# Substitutions in a minibinder against a DUF4279 protein

The target is a DUF4279 domain-containing protein from Bacillales.

Target sequence: MNNIYCTLTFHSNKEKFDLSIFESKIQLYRKTSWSIGDLQHPNYQDSARLDSTAVIKSETSKDHDGKEIISSFFHYLYSKKEGILELKNQYNATLYFDLIVNQDSSDSPVIFLDPNHLTLLSELDASMNVSIYDYR

Starting binder sequence: MSIFYFIGPAQPGKPGQISFFFSAKGAKIKFGDTTIELAARPGSLLLALGSSGADRVVLVSADASSERDRRRARRRARSARRSRRRRR

Backbone model:
Amino acid sequence: MNNIYCTLTFHSNKEKFDLSIFESKIQLYRKTSWSIGDLQHPNYQDSARLDSTAVIKSETSKDHDGKEIISSFFHYLYSKKEGILELKNQYNATLYFDLIVNQDSSDSPVIFLDPNHLTLLSELDASMNVSIYDYR
Amino acid sequence: MSIFYFIGPAQPGKPGQISFFFSAKGAKIKFGDTTIELAARPGSLLLALGSSGADRVVLVSADASSERDRRRARRRARSARRSRRRRR
């Protein structure tokens, strides 16, 4: 069965992120969120993060084409649109929407984004990336 | 409706990536070294994922909207794989 999930990422090469402020407006996925200067390895100063990221992550799909989690994720993003734009502007962040596809089935998934989905990405000024991992 | 095929090697554990950049005047689609510029932003996107031997095939259909379009795109991704093999 294919494994599909989405993320929306706030990114900056210049601004430190106060992740508690992000969490006041959105459900943050802390595992892949950090601020410039956070140490990847506590004993090595040269391990400090050179960028800031804050990530909203969907659940992982159990359906073949990810229709449910894609629909649910965009519904969530729409409900938080004002907060997302406020955070984007406050931190001068770039937004990335990512679809992650892990293929482990011979049947090919067909991923569909409807006009409402594309309109929301455009209003957020977010680019979209699809990453496809082949585990077949 | 506009249809694009992107074909590249599939490597276990390494992703194939396709990127979309939208603007008021159009869109840009990038896959590996291939860049396609669209004169208008699409209203919807359909991506059908397939393979051809060691290669990954991504079919992108701009402005597709129905379940029939989804099934057609899935068939086209599989058919493009067979056609390329027979014609090579």
């Amino acid at each position: 069965m294919n494994n599909i999930y989405c993320t929306l990422t706030f990114h900056s090469n210049k601004e430190k992120f106060d992740l508690s402020i992000f969490e006041s407006k959105i459900q943050l996925y802390r595992k892949t969120s950090w601020s410039i200067g956070d140490l990847q390895h506590p004993n090595y100063q040269d391990s400090a993060r050179l960028d800031s990221t804050a990530v909203i992550k969907s659940e992982t799909s159990k359906d073949h084409d990810g229709k449910e989690i894609i629909s649910s994720f965009f519904h969530y993003l729409y409900s938080k649109k004002e907060g997302i734009l406020e955070l984007k502007n406050q931190y001068n962040a770039t937004l990335y929407f990512d679809l992650i596809v892990n293929q482990d089935s011979s049947d090919s998934p067909v991923i569909f984004l409807d006009p409402n989905h594309l309109t929301l990405l455009s209003e957020l000024d977010a680019s979209m990336n699809v990453s496809i991992y082949d585990y077949r | 409706m506009s249809i694009f095929y992107f074909i590249g090697p599939a490597q276990p554990g390494k992703p194939g990536q396709i990127s979309f950049f939208f603007s008021a005047k159009g869109a840009k689609i990038k896959f590996g070294d291939t860049t396609i510029e669209l004169a208008a932003r699409p209203g919807s996107l359909l991506l059908a994922l397939g393979s051809s031997g060691a290669d990954r095939v991504v079919l992108v259909s701009a402005d597709a909207s129905s379940e029939r379009d989804r099934r057609r795109a899935r068939r086209r991704a599989r058919s493009a794989r067979r056609s390329r093999r027979r014609r090579r």

Every structure and effect on binding here is a computed prediction, plausible but never measured.

## Glycine 16 to aspartate and isoleucine 18 to valine

Both positions lie in the binder's second strand. Gly16 makes a backbone hydrogen bond with target Ile132, while Ile18 bonds likewise with target Val130 and rests against it. My guess from the prediction is that the pair leaves binding about unchanged.

The backbone bonds survive, but the shorter valine loses the packing against Val130. The two substitutions may each matter little or may offset each other. The starting sequence remains the working design.

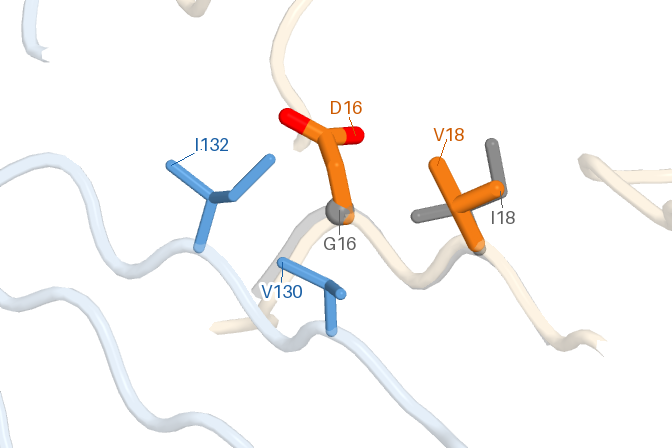
Glycine 16 to aspartate and isoleucine 18 to valine, with old side chains gray, new ones orange, and target Val130 and Ile132 blue. Each close-up shows one of several predicted models, with close polar atoms joined by dashes; only those that persist from model to model count as bonds in the text.

## Glycine 16 to serine

Binder Gly16, the backbone partner of target Ile132, now changes alone. In the modelled complex, the serine variant binds more favorably than the working design.

Serine keeps the backbone bond, and binder Gln17 stops packing against target Ser131, so the contacts do not explain the gain. Serine may steady the strand, being less flexible than glycine. This variant becomes the working design.

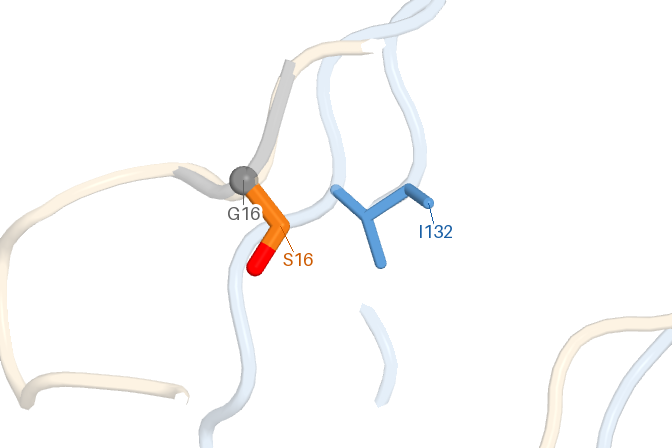
Glycine 16 to serine, beside target Ile132.

## Arginine 56 to glycine

Arg56, in the binder's sixth strand, reaches several target residues: it forms a salt bridge with Asp134, hydrogen-bonds to Gln103, leans on Ile132 and sits near the like-charged Arg136. With glycine here, predicted affinity worsens.

Gly56 makes no lasting contact, and packing shifts elsewhere. Losing arginine's attractions probably outweighs any relief from repulsion. Arg56 stays.

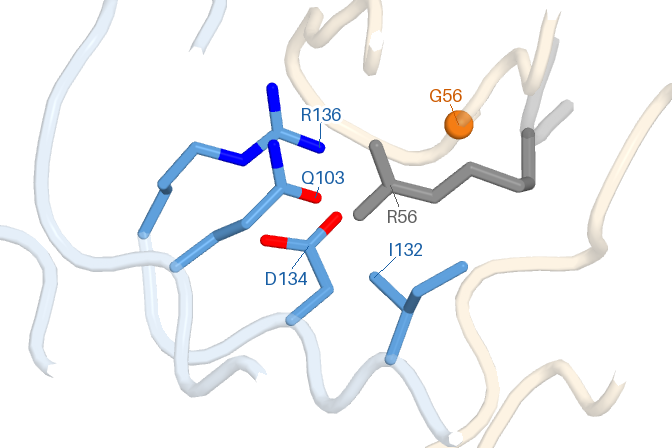
Arginine 56 to glycine, with target Gln103, Ile132, Asp134 and Arg136.

## Serine 19 to alanine and leucine 49 to arginine

Binder Ser19, in the second strand, hydrogen-bonds to target Asn129. Binder Leu49, in the fifth, nestles against target Val101, Pro109 and Ile132, its backbone bonding to Ser108 and Pro109. I expect this pair to weaken binding greatly.

No reliable placement of the binder emerges. Pushing a charge into that nonpolar patch is a plausible cause, though neither substitution is tested alone. Both are dropped.

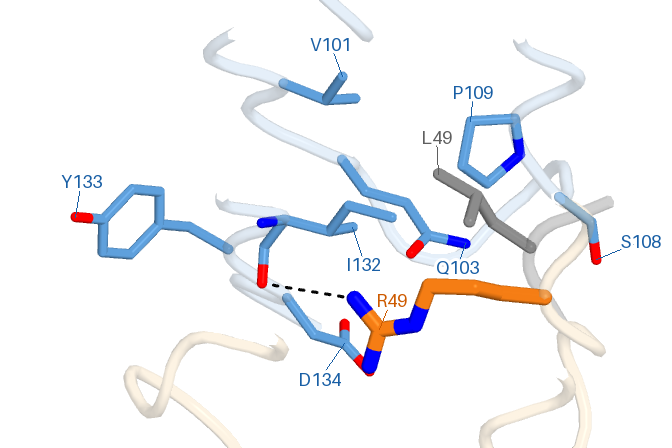
Leucine 49 to arginine, among target residues including Val101, Pro109 and Ile132.

## Serine 16 to glutamate and serine 19 to alanine

Binder Ser16 pairs with the backbone of target Ile132, and binder Ser19 bonds to target Asn129. This variant is computed to bind less favorably than the working design.

Glu16 keeps the backbone bond, but Ala19 only grazes target Met128 and Asn129, and binder Ile18 loses its packing against target Val130. The missing hydrogen bond to Asn129 may contribute, as may the glutamate. Both serines stay.

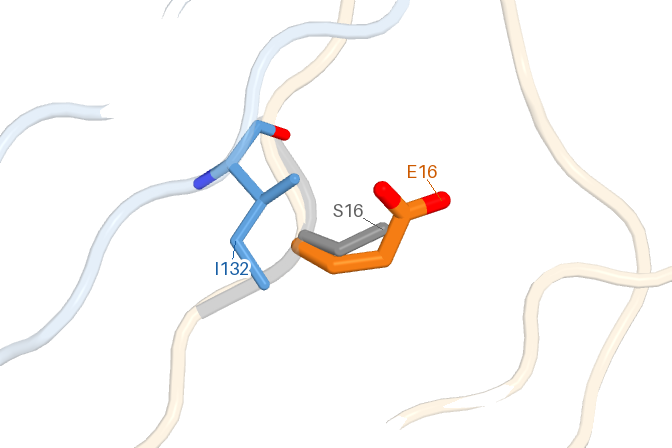
Serine 16 to glutamate, beside target Ile132.

## Proline 15 to valine and leucine 47 to glutamine

Pro15, in a binder loop, rests on target Tyr133. Leu47, in the binder's fifth strand, pairs backbones with target Ile111. Predicted affinity worsens sharply.

The binder's position becomes uncertain, leaving no contacts to interpret. Losing proline's rigidity or making position 47 polar could each be responsible. Neither substitution is kept.

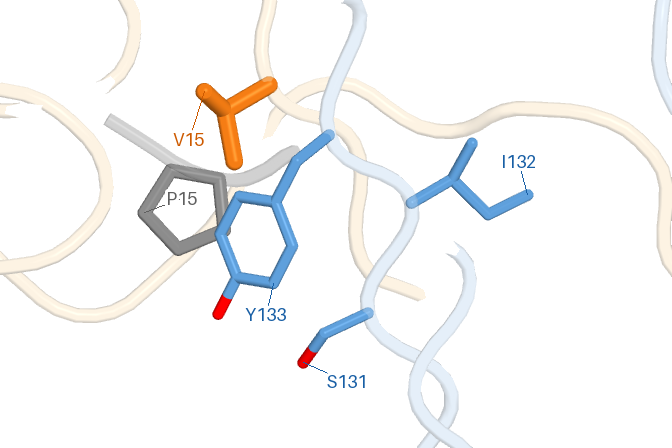
Proline 15 to valine, with target Ser131, Ile132 and Tyr133.

## Leucine 47 to glutamate and arginine 74 to phenylalanine

Binder Leu47 bonds to the backbone of target Ile111. Arg74, in the binder's helix, forms a salt bridge with target Asp65 and touches target Val110. My guess is that these substitutions together weaken binding severely, as the prediction indicates.

No trustworthy complex results. Phenylalanine cannot form the salt bridge, and glutamate brings charge into largely nonpolar surroundings, so either may hurt. The working design is unchanged.

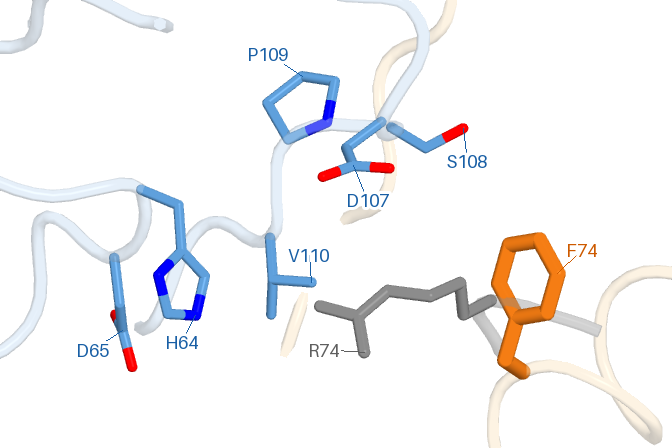
Arginine 74 to phenylalanine, near target residues including Asp65, Ser108 and Val110.

## Phenylalanine 22 to glycine

Phe22, in the binder's second strand, only brushes target Leu118, Leu121, Ala126 and Met128. As modelled, the glycine variant binds far less favorably than the working design.

The binder no longer docks convincingly, which such light contacts hardly explain. The ring may support the binder's own fold, or glycine may loosen the strand. Phe22 stays.

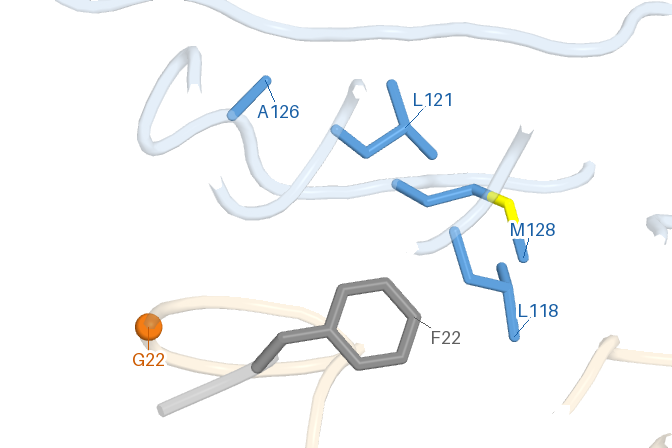
Phenylalanine 22 to glycine, overlaid on the working design's pose, with target Leu118, Leu121, Ala126 and Met128.

## Phenylalanine 20 to serine

On the same strand, binder Phe20 lies against target Met128 and pairs with its backbone. Computed affinity falls steeply with serine.

The bound arrangement is left unresolved. Serine could make the same backbone bond, so the likely loss is the ring's hydrophobic bulk. The substitution is discarded.

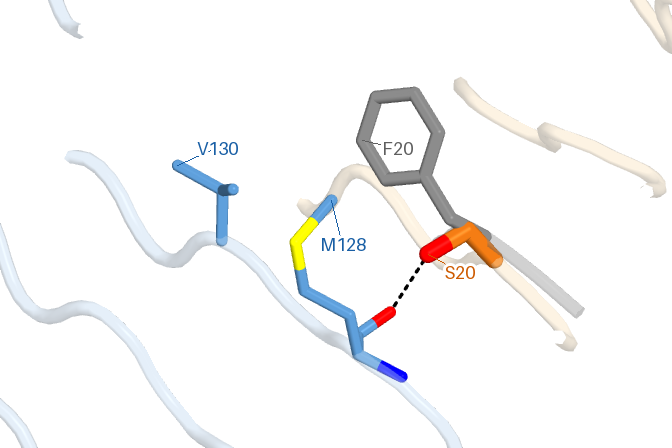
Phenylalanine 20 to serine, with target Met128 and Val130.

## Serine 44 to glycine and leucine 47 to lysine

Ser44, in a binder loop, touches target Phe112, Asp114 and Pro115, while binder Leu47 pairs with target Ile111. I expect much weaker binding from this variant.

It has no dependable pose. Variants carrying either charge at position 47 have now fared poorly, suggesting a need for a nonpolar residue, although a looser loop could also matter here. Neither substitution carries forward.

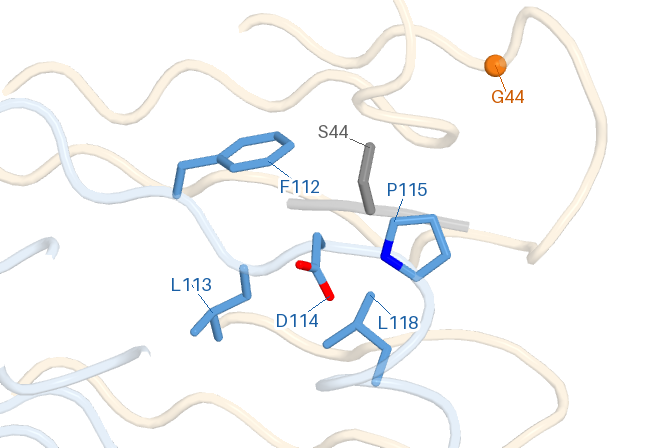
Serine 44 to glycine, overlaid on the working design's pose, near target residues including Phe112, Asp114 and Pro115.

## Leucine 47 to tyrosine and leucine 49 to asparagine

These binder leucines pair with the backbones of target Ile111 and Pro109, respectively, and Leu49 covers the nonpolar patch around target Val101. The variant is predicted to bind far less favorably than the working design.

Its placement is too doubtful to give contacts. Tyrosine may be too bulky or polar, and asparagine too polar for the patch. Both leucines stay.

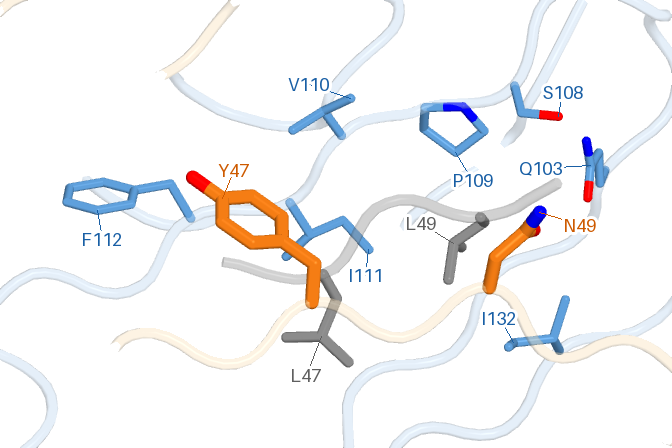
Leucine 47 to tyrosine and leucine 49 to asparagine, overlaid on the working design's pose, near target residues including Pro109, Ile111 and Ile132.

## Phenylalanine 20 to tyrosine

This substitution adds a hydroxyl to the binder ring that lies against target Met128. Predicted affinity worsens.

Tyr20 keeps both packing and backbone bond. Binder Phe22 gains contact with target Ser122, but binder Leu45 and Arg70 lose their packing against target Leu118 and Val110, respectively. Keeping the ring costs less than serine does, yet the hydroxyl probably suits this nonpolar site poorly. Phe20 stays.

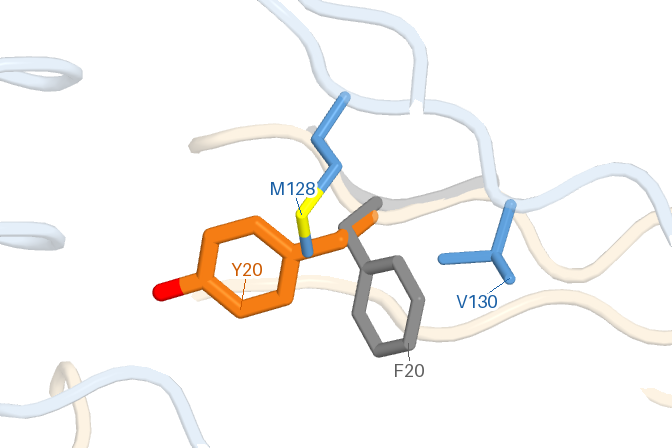
Phenylalanine 20 to tyrosine, with target Met128 and Val130.

## Isoleucine 18 to alanine

Binder Ile18 meets target Val130 through both packing and a backbone bond. My reading of the prediction is that alanine weakens binding.

Ala18 keeps only the backbone bond, and binder Arg56 loses its bond to target Gln103. Valine, alongside Asp16, also gives up this packing without a net penalty, so alanine may fall short in overall bulk or strand preference. Ile18 stays.

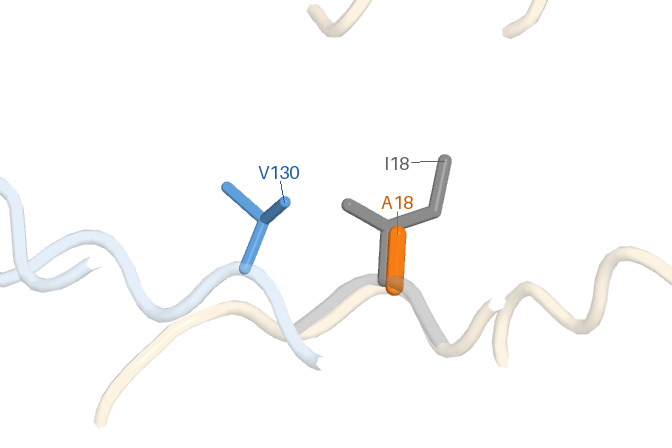
Isoleucine 18 to alanine, beside target Val130.

## Leucine 45 to proline and glycine 50 to valine

In the binder's fifth strand, Leu45 pairs backbones with target Leu113 and presses against target Leu118, while Gly50 skims target Ser108. The modelled variant binds far less favorably than the working design.

No credible docking remains. Proline lacks the amide hydrogen used in strand pairing and may break the strand, though valine could also crowd its neighbors. Both are dropped.

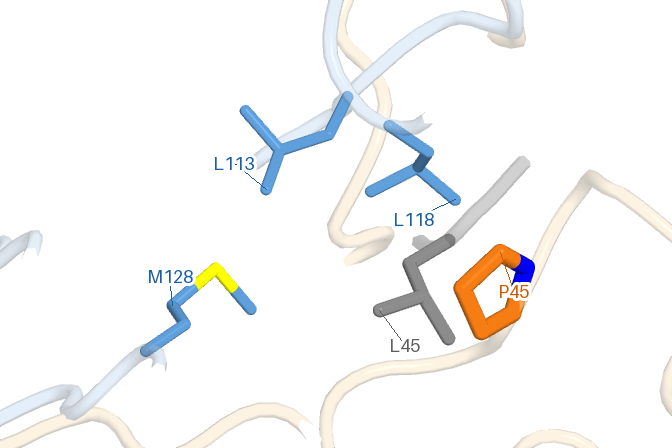
Leucine 45 to proline, overlaid on the working design's pose, with target Leu113, Leu118 and Met128.

## Leucine 49 to isoleucine and serine 51 to arginine

Binder Leu49 sits against target Val101, Pro109 and Ile132, and Ser51, further along the same binder strand, hydrogen-bonds to target Arg136. Predicted affinity improves.

Ile49 retains the packing and the pairing with Pro109, while its other backbone bond moves from target Ser108 to Gln103. Arg51 trades the Arg136 bond for a salt bridge with target Asp134, and binder Arg78 gains contact with target Ser108. Preserved hydrophobic fit plus a new charge pair may explain the gain, but neither substitution is isolated. Both enter the working design.

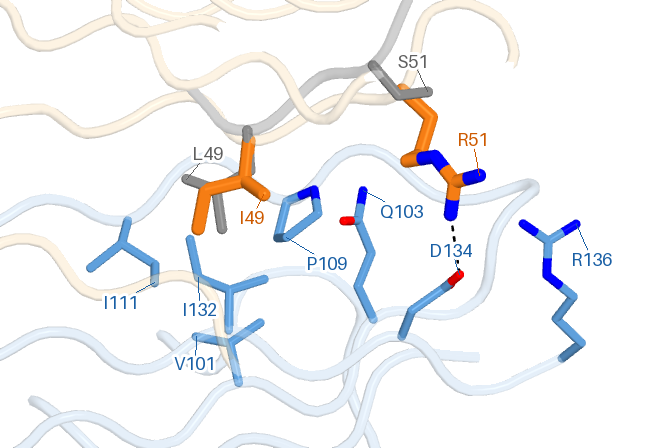
Leucine 49 to isoleucine and serine 51 to arginine, near target residues including Val101, Pro109, Ile132 and Asp134.

## Leucine 47 to isoleucine and glycine 50 to alanine

In the updated working design, binder Leu47 pairs with target Ile111 and touches target Val130, while binder Gly50 grazes target Gln103 and Ser108. I expect these substitutions to strengthen binding.

Ile47 keeps the backbone bond but loses the Val130 contact, and Ala50 touches as lightly as glycine. Binder Arg70 leaves target Phe112, gaining a salt bridge with target Asp65 and a bond to the backbone of target Val110. The local contacts do not explain the improvement; a β-branched residue and one fewer glycine may stiffen the strand. Both are kept.

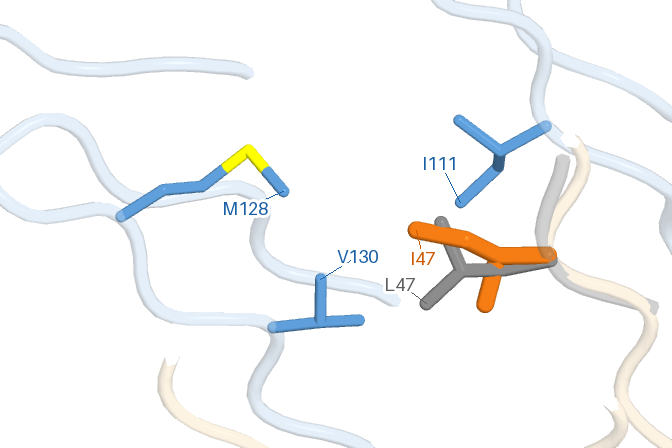
Leucine 47 to isoleucine, with target Ile111, Met128 and Val130.

## What this target wants from a binder

The best design overall carries Ser16, Ile47, Ile49, Ala50 and Arg51, and is predicted to bind far more favorably than the start.

Final binder sequence: MSIFYFIGPAQPGKPSQISFFFSAKGAKIKFGDTTIELAARPGSLLIAIARSGADRVVLVSADASSERDRRRARRRARSARRSRRRRR

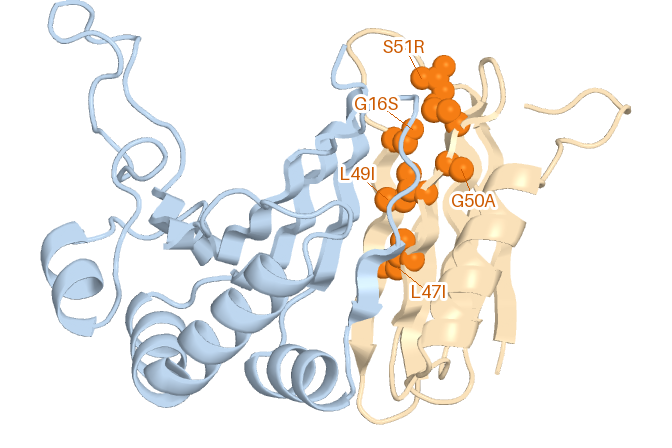
The whole final complex, with the target pale blue, the binder pale orange, and side chains that differ from the start as orange spheres.

The predictions favor two binder strands pairing with the target's backbone: positions 16, 18 and 20 with target Ile132, Val130 and Met128, and positions 45, 47 and 49 with target Leu113, Ile111 and Pro109. Single substitutions support serine over glycine at 16, isoleucine over alanine at 18, and phenylalanine at 20 and 22. Paired substitutions suggest, less firmly, serine at 19, leucine at 45, and aliphatic residues such as isoleucine at 47 and 49.

Around this nonpolar center, the predictions favor binder arginines facing target acids: 51 and 56 toward Asp134, and 70 and 74 toward Asp65, with only 56 tested alone. They disfavor stripping the side chains at 22 or 56, placing a hydroxyl at 20 and, judging from paired substitutions, putting proline at 45 or polar or charged residues at 47 and 49.